Side-chain swaps in a nanobody against a Clostridium protein

The target was an Immunity protein 30 domain-containing protein from Clostridium.

Target sequence, possibly a single domain: MQNNVDKLFIRLAKLFRTIEESGLTNVKLIEEKDIIDEFYNKSVSMVLRGKIPEHIDLILSFELTRAIRDNFDDEVIQCLILVKKLIEPIRNLKYDNIIEFAKVWASTEVYHEINDEILQKYVQRDFERGD

Starting nanobody, numbered sequentially along the chain: QVQLVESGGGLVQAGGSLRLSCAASGSIPSDNDMGWYRQAPGKQRELVAAISSKGYTYYADSVKGRFTISRDNAKNTVYLQMNSLKPGDTAVYYCNLLIFRGFRLSDYWGQGTQVTVSS

Co-folded model of the target and the binder:
């Protein structure tokens, strides 16, 4: 059974693919089942509204205080911090940032799934550009 | 140990102004965020304004254009200039300091200072 960190990285990889393949206008909010989903949607919504990265980061930092005050466990808090750290790299299609975080924080199985999927897309895109 | 001390609250007539201050002391990294929350009776605590160590600011829509947040990084002090006060601004105002050390968030709160705006 995958933990919350693994599930989050799979979702973030899917967000990356949507932006890369179809652009920001095709990004949709998810059905909220927990605080991680709420935080993800808030972050994505601010990106879609065109807020600058520094404002998004500031707002998300203060929204984290609610989760701490509500005594969510460390894994949930780590997921919220990962969203905060990765939303801007994902918006800008920074492959290396996402891979570096997945290597450290996701399970080995999920890291390889994400790395192979994202890397395959990147290699295909580079080949299609020429030479 | 980090401590926050707020000052500057009080009673003021509608249309008036107040300036809140919050001094943070202790071992505080230079990269931190500070902000002001408020809580009116029977309401949830809401973020009013925030400022990063680099000077980026956020304001709730209800106070935008009337309140100004600022900070003195050398003193680890945040200020909230509140102009054109309305009775709806009556609340306890809380200072908040956020420090990220890697993937650990430490949040610190002041004791709160009462702001009362009379009609």
């Amino acid at each position: 059974m995958q933990n919350n960190v693994d599930k989050l990285f799979i979702r973030l990889a899917k967000l990356f693919r949507t932006i890369e393949e179809s652009g920001l206008t095709n990004v949709k909010l998810i059905e909220e089942k927990d605080i991680i989903d709420e935080f993800y949607n808030k972050s994505v919504s601010m990106v879609l509204r065109g807020k600058i990265p520094e404002h998004i980061d500031l707002i998300l930092s203060f929204e984290l205080t609610r989760a701490i005050r509500d005594n969510f466990d460390d894994e949930v808090i780590q997921c919220l911090i990962l969203v905060k750290k990765l939303i801007e790299p994902i918006r800008n299609l920074k492959y290396d940032n996402i891979i570096e975080f997945a290597k450290v924080w996701a399970s080995t199985e999920v890291y390889h799934e994400i790395n192979d999927e994202i890397l395959q897309k990147y290699v295909q895109r580079d080949f299609e550009r020429g030479d | 140990q980090v401590q926050l001390v707020e000052s500057g609250g009080g009673l003021v007539q509608a249309g008036g102004s107040l300036r809140l201050s919050c001094a943070a002391s202790g071992s505080i990294p230079s990269d931190n965020d500070m902000g002001w929350y408020r809580q009116a009776p029977g309401k949830q605590r809401e973020l009013v304004a925030a400022i990063s160590s680099k000077g980026y600011t956020y304001y709730a829509d209800s106070v935008k254009g009337r309140f100004t947040i600022s900070r003195d990084n050398a003193k680890n002090t945040v200020y909230l200039q509140m102009n054109s006060l309305k009775p709806g601004d009556t609340a306890v105002y809380y200072c908040n300091l956020l420090i990220f050390r890697g993937f650990r968030l430490s949040d610190y709160w002041g004791q709160g200072t009462q702001v009362t705006v009379s009609s």

All structures and effects on binding were computed, and none was tested by experiment.

Candidate 1 combined D33S, S52T and G102W. In the nanobody, D33 (CDR1) lay against target L58 and F62, S52 (CDR2) grazed target L58, and G102 (CDR3) grazed target K85. The candidate ranked far lower than the start, which remained the reference. No reliable pose emerged, and the loss could not be assigned to any one swap.

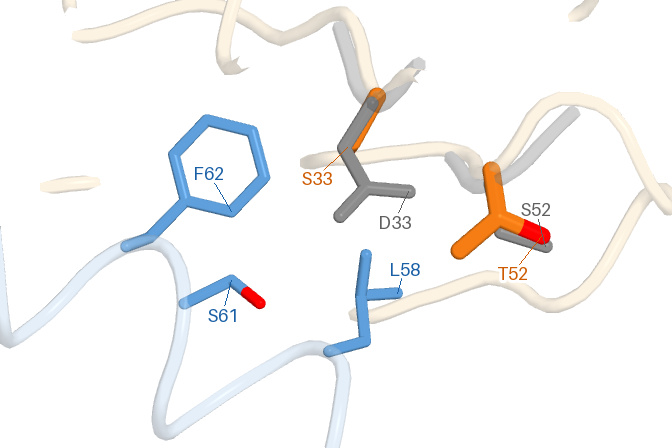
D33S and S52T overlaid on the earlier pose near target L58, S61 and F62, with old side chains gray, new ones orange and target residues blue. Only one of the repeated predictions is pictured each time, with dashes for its possible hydrogen bonds; the description keeps to bonds found in a majority of the models.

Candidate 2 carried Y58R, replacing a CDR2 tyrosine that rested on target I59. It was predicted to weaken binding greatly, and the model could not place it with confidence. A charged side chain was probably a poor partner for the nonpolar isoleucine.

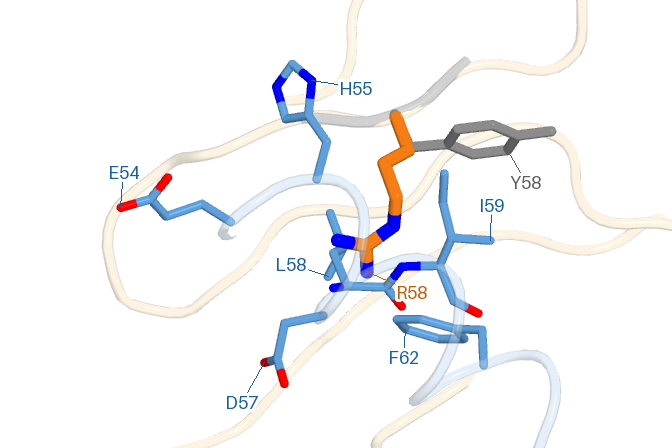
Y58R overlaid on the earlier pose near target H55, L58, I59 and F62.

Candidate 3 introduced T57M in CDR2, where the threonine made a backbone hydrogen bond with target H55. The ranking hardly moved, and the reference was retained. Methionine only brushed target H55 and L58. The hydrogen bond was gone, which suggested that it had contributed little.

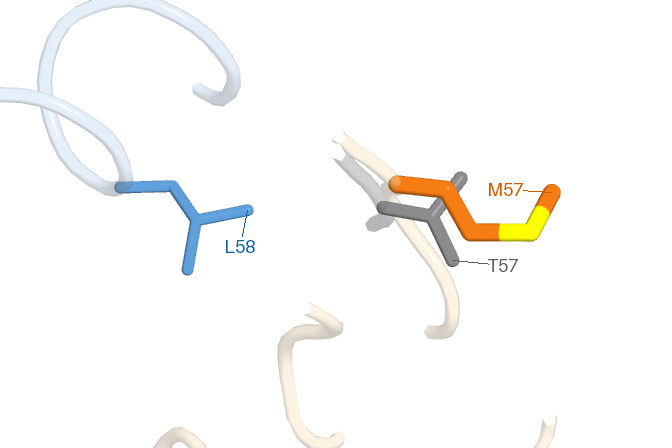
T57M beside target L58.

Candidate 4 joined Y58Q, G102M and D107N. The tyrosine contacted target I59, while in CDR3 G102 skimmed target K85 and D107 skimmed target T65 and I68. Together the swaps were predicted to destabilize the complex severely, leaving no dependable pose. Polar glutamine may have suited the nonpolar site poorly, but its effect was not isolated.

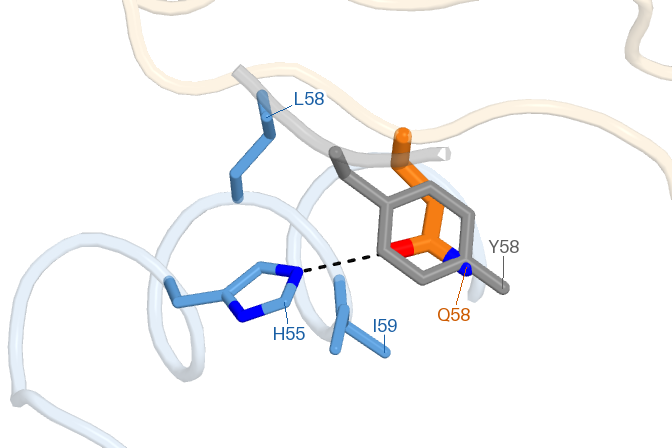
Y58Q with target H55, L58 and I59.

Candidate 5 made the CDR3 swap F103D. The phenylalanine sat against target I81, L82, K85, F101 and W105. This candidate ranked lower, and its placement was uncertain. Aspartate probably covered too little of this largely hydrophobic patch and brought a charge that was costly to bury.

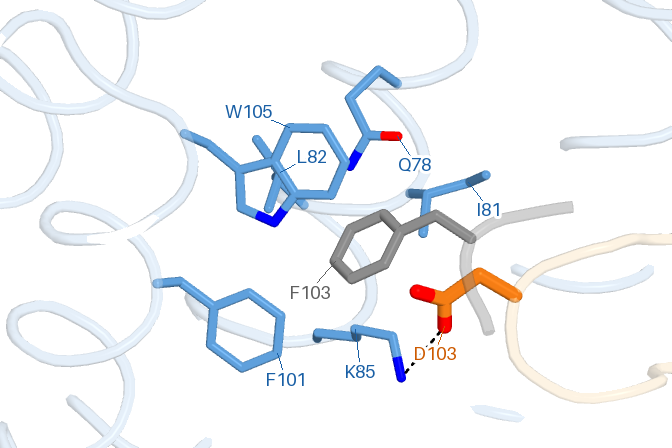
F103D among target I81, L82, K85, F101 and W105.

Candidate 6 exchanged the tyrosine resting on target I59 through Y58L. The swap was predicted to strengthen binding, and this design became the reference. The new leucine kept the contact with target I59 and also engaged the target's own L58. A compact, nonpolar side chain apparently fitted these aliphatic neighbors better than the aromatic ring had.

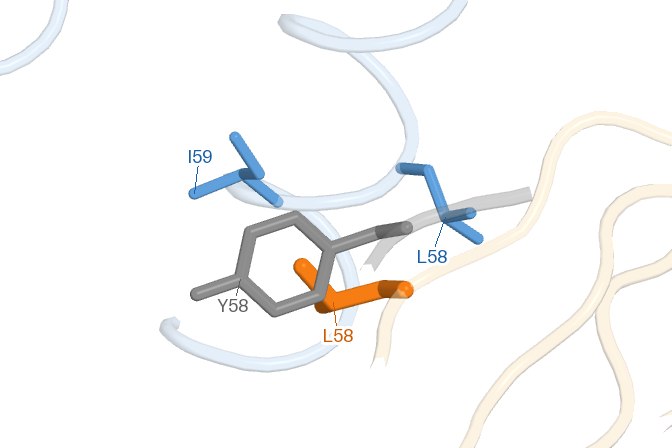
Y58L against target L58 and I59.

Candidate 7 carried D107S, at an aspartate that only grazed target T65. It ranked about level with the reference and was not adopted. Serine made the same marginal contact. Elsewhere, nanobody D33 no longer lay near the like charge of target D57, and nanobody F100 lost contact with target S61. Removing the charge at 107 seemed to offer little by itself.

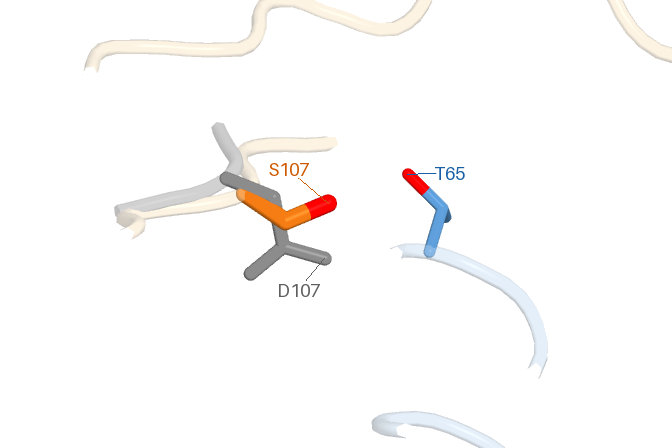
D107S beside target T65.

Candidate 8 introduced S52F, enlarging a CDR2 serine that lightly touched target L58. A large destabilization of the complex was predicted, with no trustworthy pose. There may have been too little room for a ring so close to the target helix.

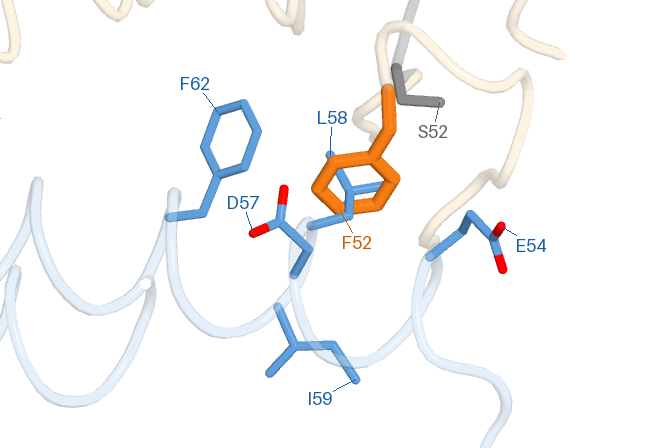
S52F overlaid on the earlier pose near target E54, D57, L58 and F62.

Candidate 9 applied F103L to the ring lying against target I81, L82, K85, F101 and W105. It ranked far higher and became the reference, now carrying Y58L and F103L. Leucine kept target I81, L82 and W105, gave up K85 and F101, and added Q78. Nanobody S52 also settled against target L58. The patch seemed to prefer a smaller hydrophobic group, perhaps because it let the rest of the nanobody seat more closely.

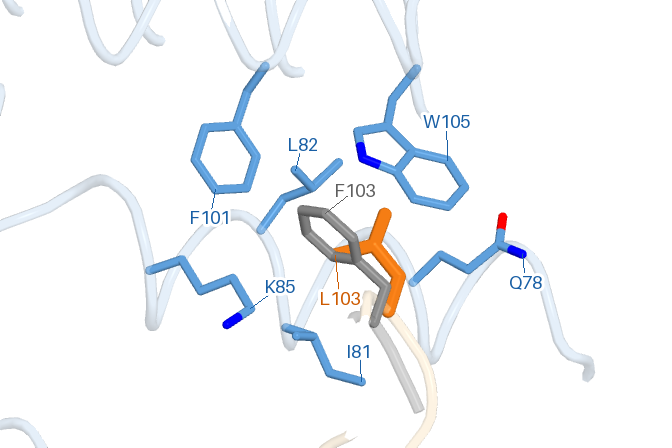
F103L among target Q78, I81, L82, K85, F101 and W105.

Candidate 10 combined Y56G, L98I and L103F. In CDR2, Y56 lay against target E54 and H55. In CDR3, L98 met target S61, F62 and T65, and L103 met target Q78, I81, L82 and W105. Predicted binding was much weaker, and no pose was reliable. Reversing the favorable swap at 103 probably contributed, though removing the tyrosine ring or moving the branch at 98 could also have mattered.

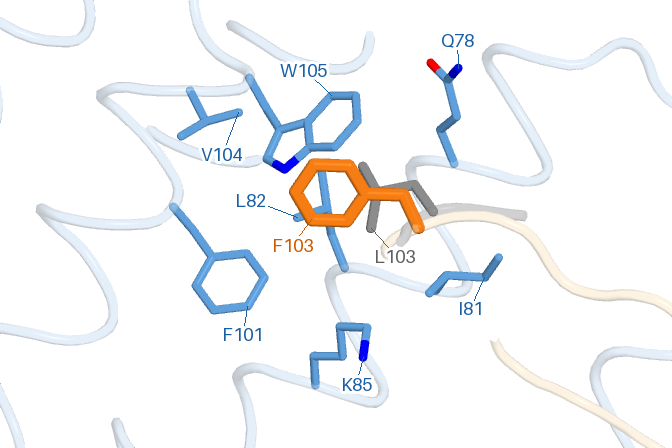
L103F overlaid on the earlier pose near target Q78, I81, L82 and W105.

Candidate 11 made the CDR2 swaps A50S, I51G and L58I. Nanobody A50 contacted target L58 and F62, I51 grazed target L58, and nanobody L58 contacted target L58 and I59. The combination ranked far lower and could not be placed reliably. Added polarity at 50, a looser backbone at 51 and altered branching at 58 were all plausible causes that could not be separated.

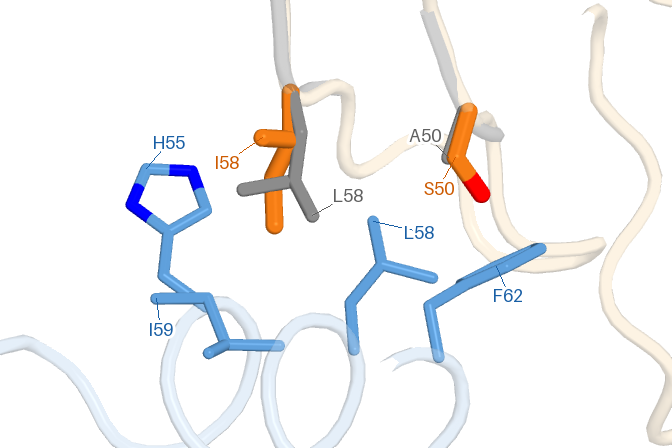
L58I and A50S overlaid on the earlier pose near target H55, L58, I59 and F62.

Candidate 12 carried I51F alone, at the isoleucine that grazed target L58. It was predicted to destabilize the complex substantially. Phenylalanine still only grazed that residue. Nanobody D31 gained a salt bridge with target K85, but nanobody D33 lost target F62 and nanobody F100 lost target S61. Position 51 usually faces the nanobody core, so the larger ring may have shifted the binding surface from within.

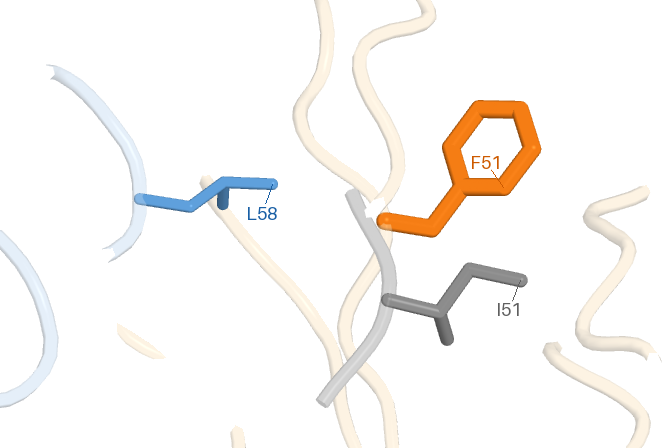
I51F near target L58.

Candidate 13 brought together D31T, G55L and D107V. Neither D31 in CDR1 nor G55 in CDR2 had a steady target contact, and D107 just reached target I68. The set was predicted to stabilize the complex, and all three swaps entered the reference. Nanobody T31 and L55 still made no steady contact, whereas V107 rested against target T65. That added packing was a possible source of the gain, although valine was never tested alone.

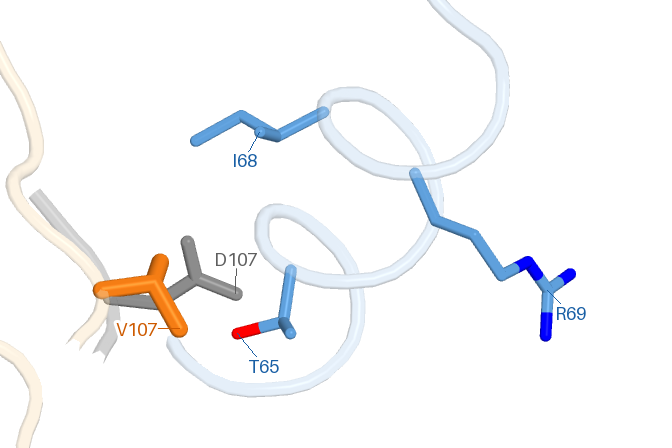
D107V near target T65, I68 and R69.

Candidate 14 introduced R104N in CDR3, where the arginine brushed target I81. It ranked lower than the reference and was set aside. Asparagine brushed the same residue, so the contacts did not explain the decline.

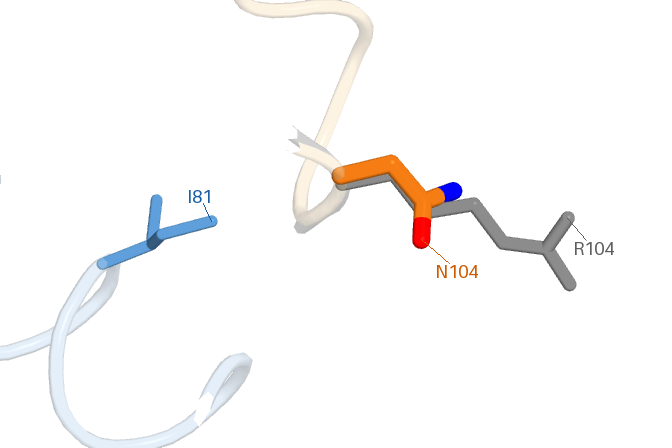
R104N beside target I81.

Candidate 15 carried T57D, at a threonine now in only light contact with target H55 and L58. Predicted binding was essentially unchanged, and the reference stayed. Aspartate kept those light contacts. As with methionine, the result suggested a peripheral position tolerant of quite different chemistry.

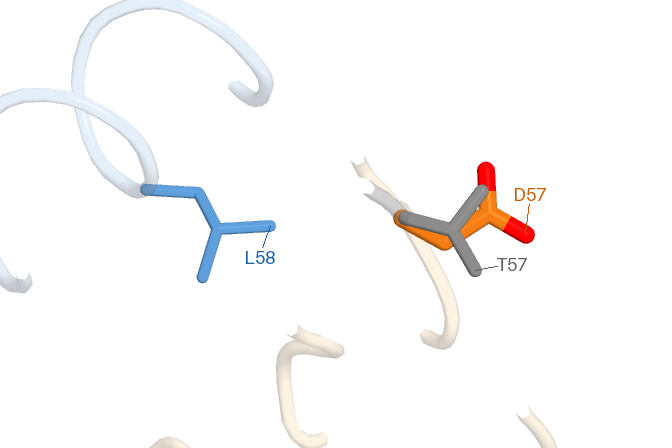
T57D beside target L58.

Candidate 16 used L98V to shorten the CDR3 leucine lying across target S61 and F62. The swap was predicted to weaken binding sharply. Valine held on to target F62 but lost S61. The site probably needed leucine's reach and shape, a reading consistent with the earlier combination containing L98I.

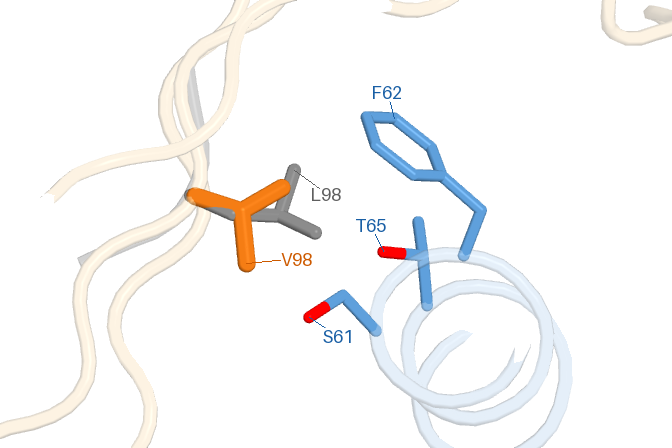
L98V near target S61, F62 and T65.

Candidate 17 made L103W, at the leucine then touching target Q78, I81, L82, K85 and W105. It ranked far lower. Tryptophan contacted target L82, F101 and W105 but lost Q78, I81 and K85, while nanobody F100 lost target S61. The bulky ring probably could not sit where leucine had, and disturbed the neighboring part of CDR3.

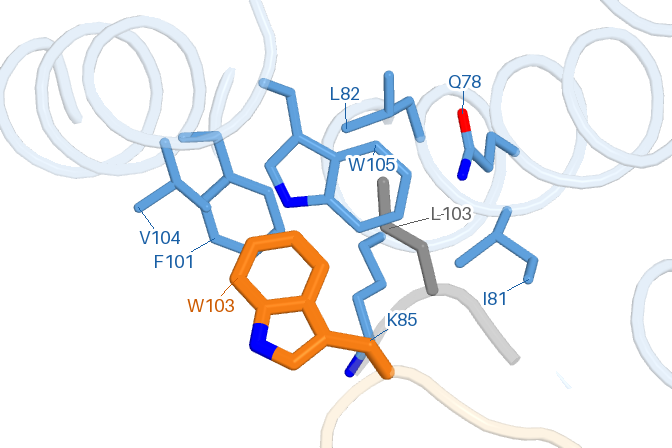
L103W among target Q78, I81, L82, K85, F101 and W105.

The best design overall was candidate 13, carrying D31T, G55L, Y58L, F103L and D107V. It ranked far higher than the start, and its interface was predicted with confidence.

Final sequence: QVQLVESGGGLVQAGGSLRLSCAASGSIPSTNDMGWYRQAPGKQRELVAAISSKLYTLYADSVKGRFTISRDNAKNTVYLQMNSLKPGDTAVYYCNLLIFRGLRLSVYWGQGTQVTVSS

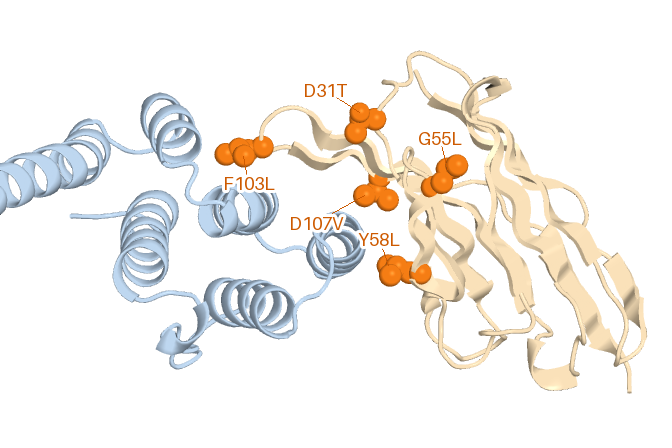
The final complex, with the target pale blue, the nanobody pale orange and the side chains that differ from the start as orange spheres.

The predictions favored a binder that covered the target's helical, largely hydrophobic surface with closely fitting nonpolar side chains. Target F62 was surrounded by nanobody D33, framework residues Y37 and L47, A50 and L98. D33 also hydrogen-bonded to target S61, despite lying near the like charge of target D57. Nanobody Y56 covered target I52, E54 and H55, F100 covered target S61, L64, I81 and K84, and L105 met target L64. Most of these residues were never varied alone, so their ideal chemistry remained open.

The clearest preferences were for leucine at three nanobody positions: 58, against target L58 and I59; 98, across target S61 and F62; and 103, in the patch around target I81, L82 and W105. Valine at 107, against target T65, was favored only as part of a combination, and position 57 was permissive. The predictions argued against arginine at 58, aspartate or aromatic rings at 103, a shorter side chain at 98, phenylalanine at 51 or 52, and asparagine in place of R104.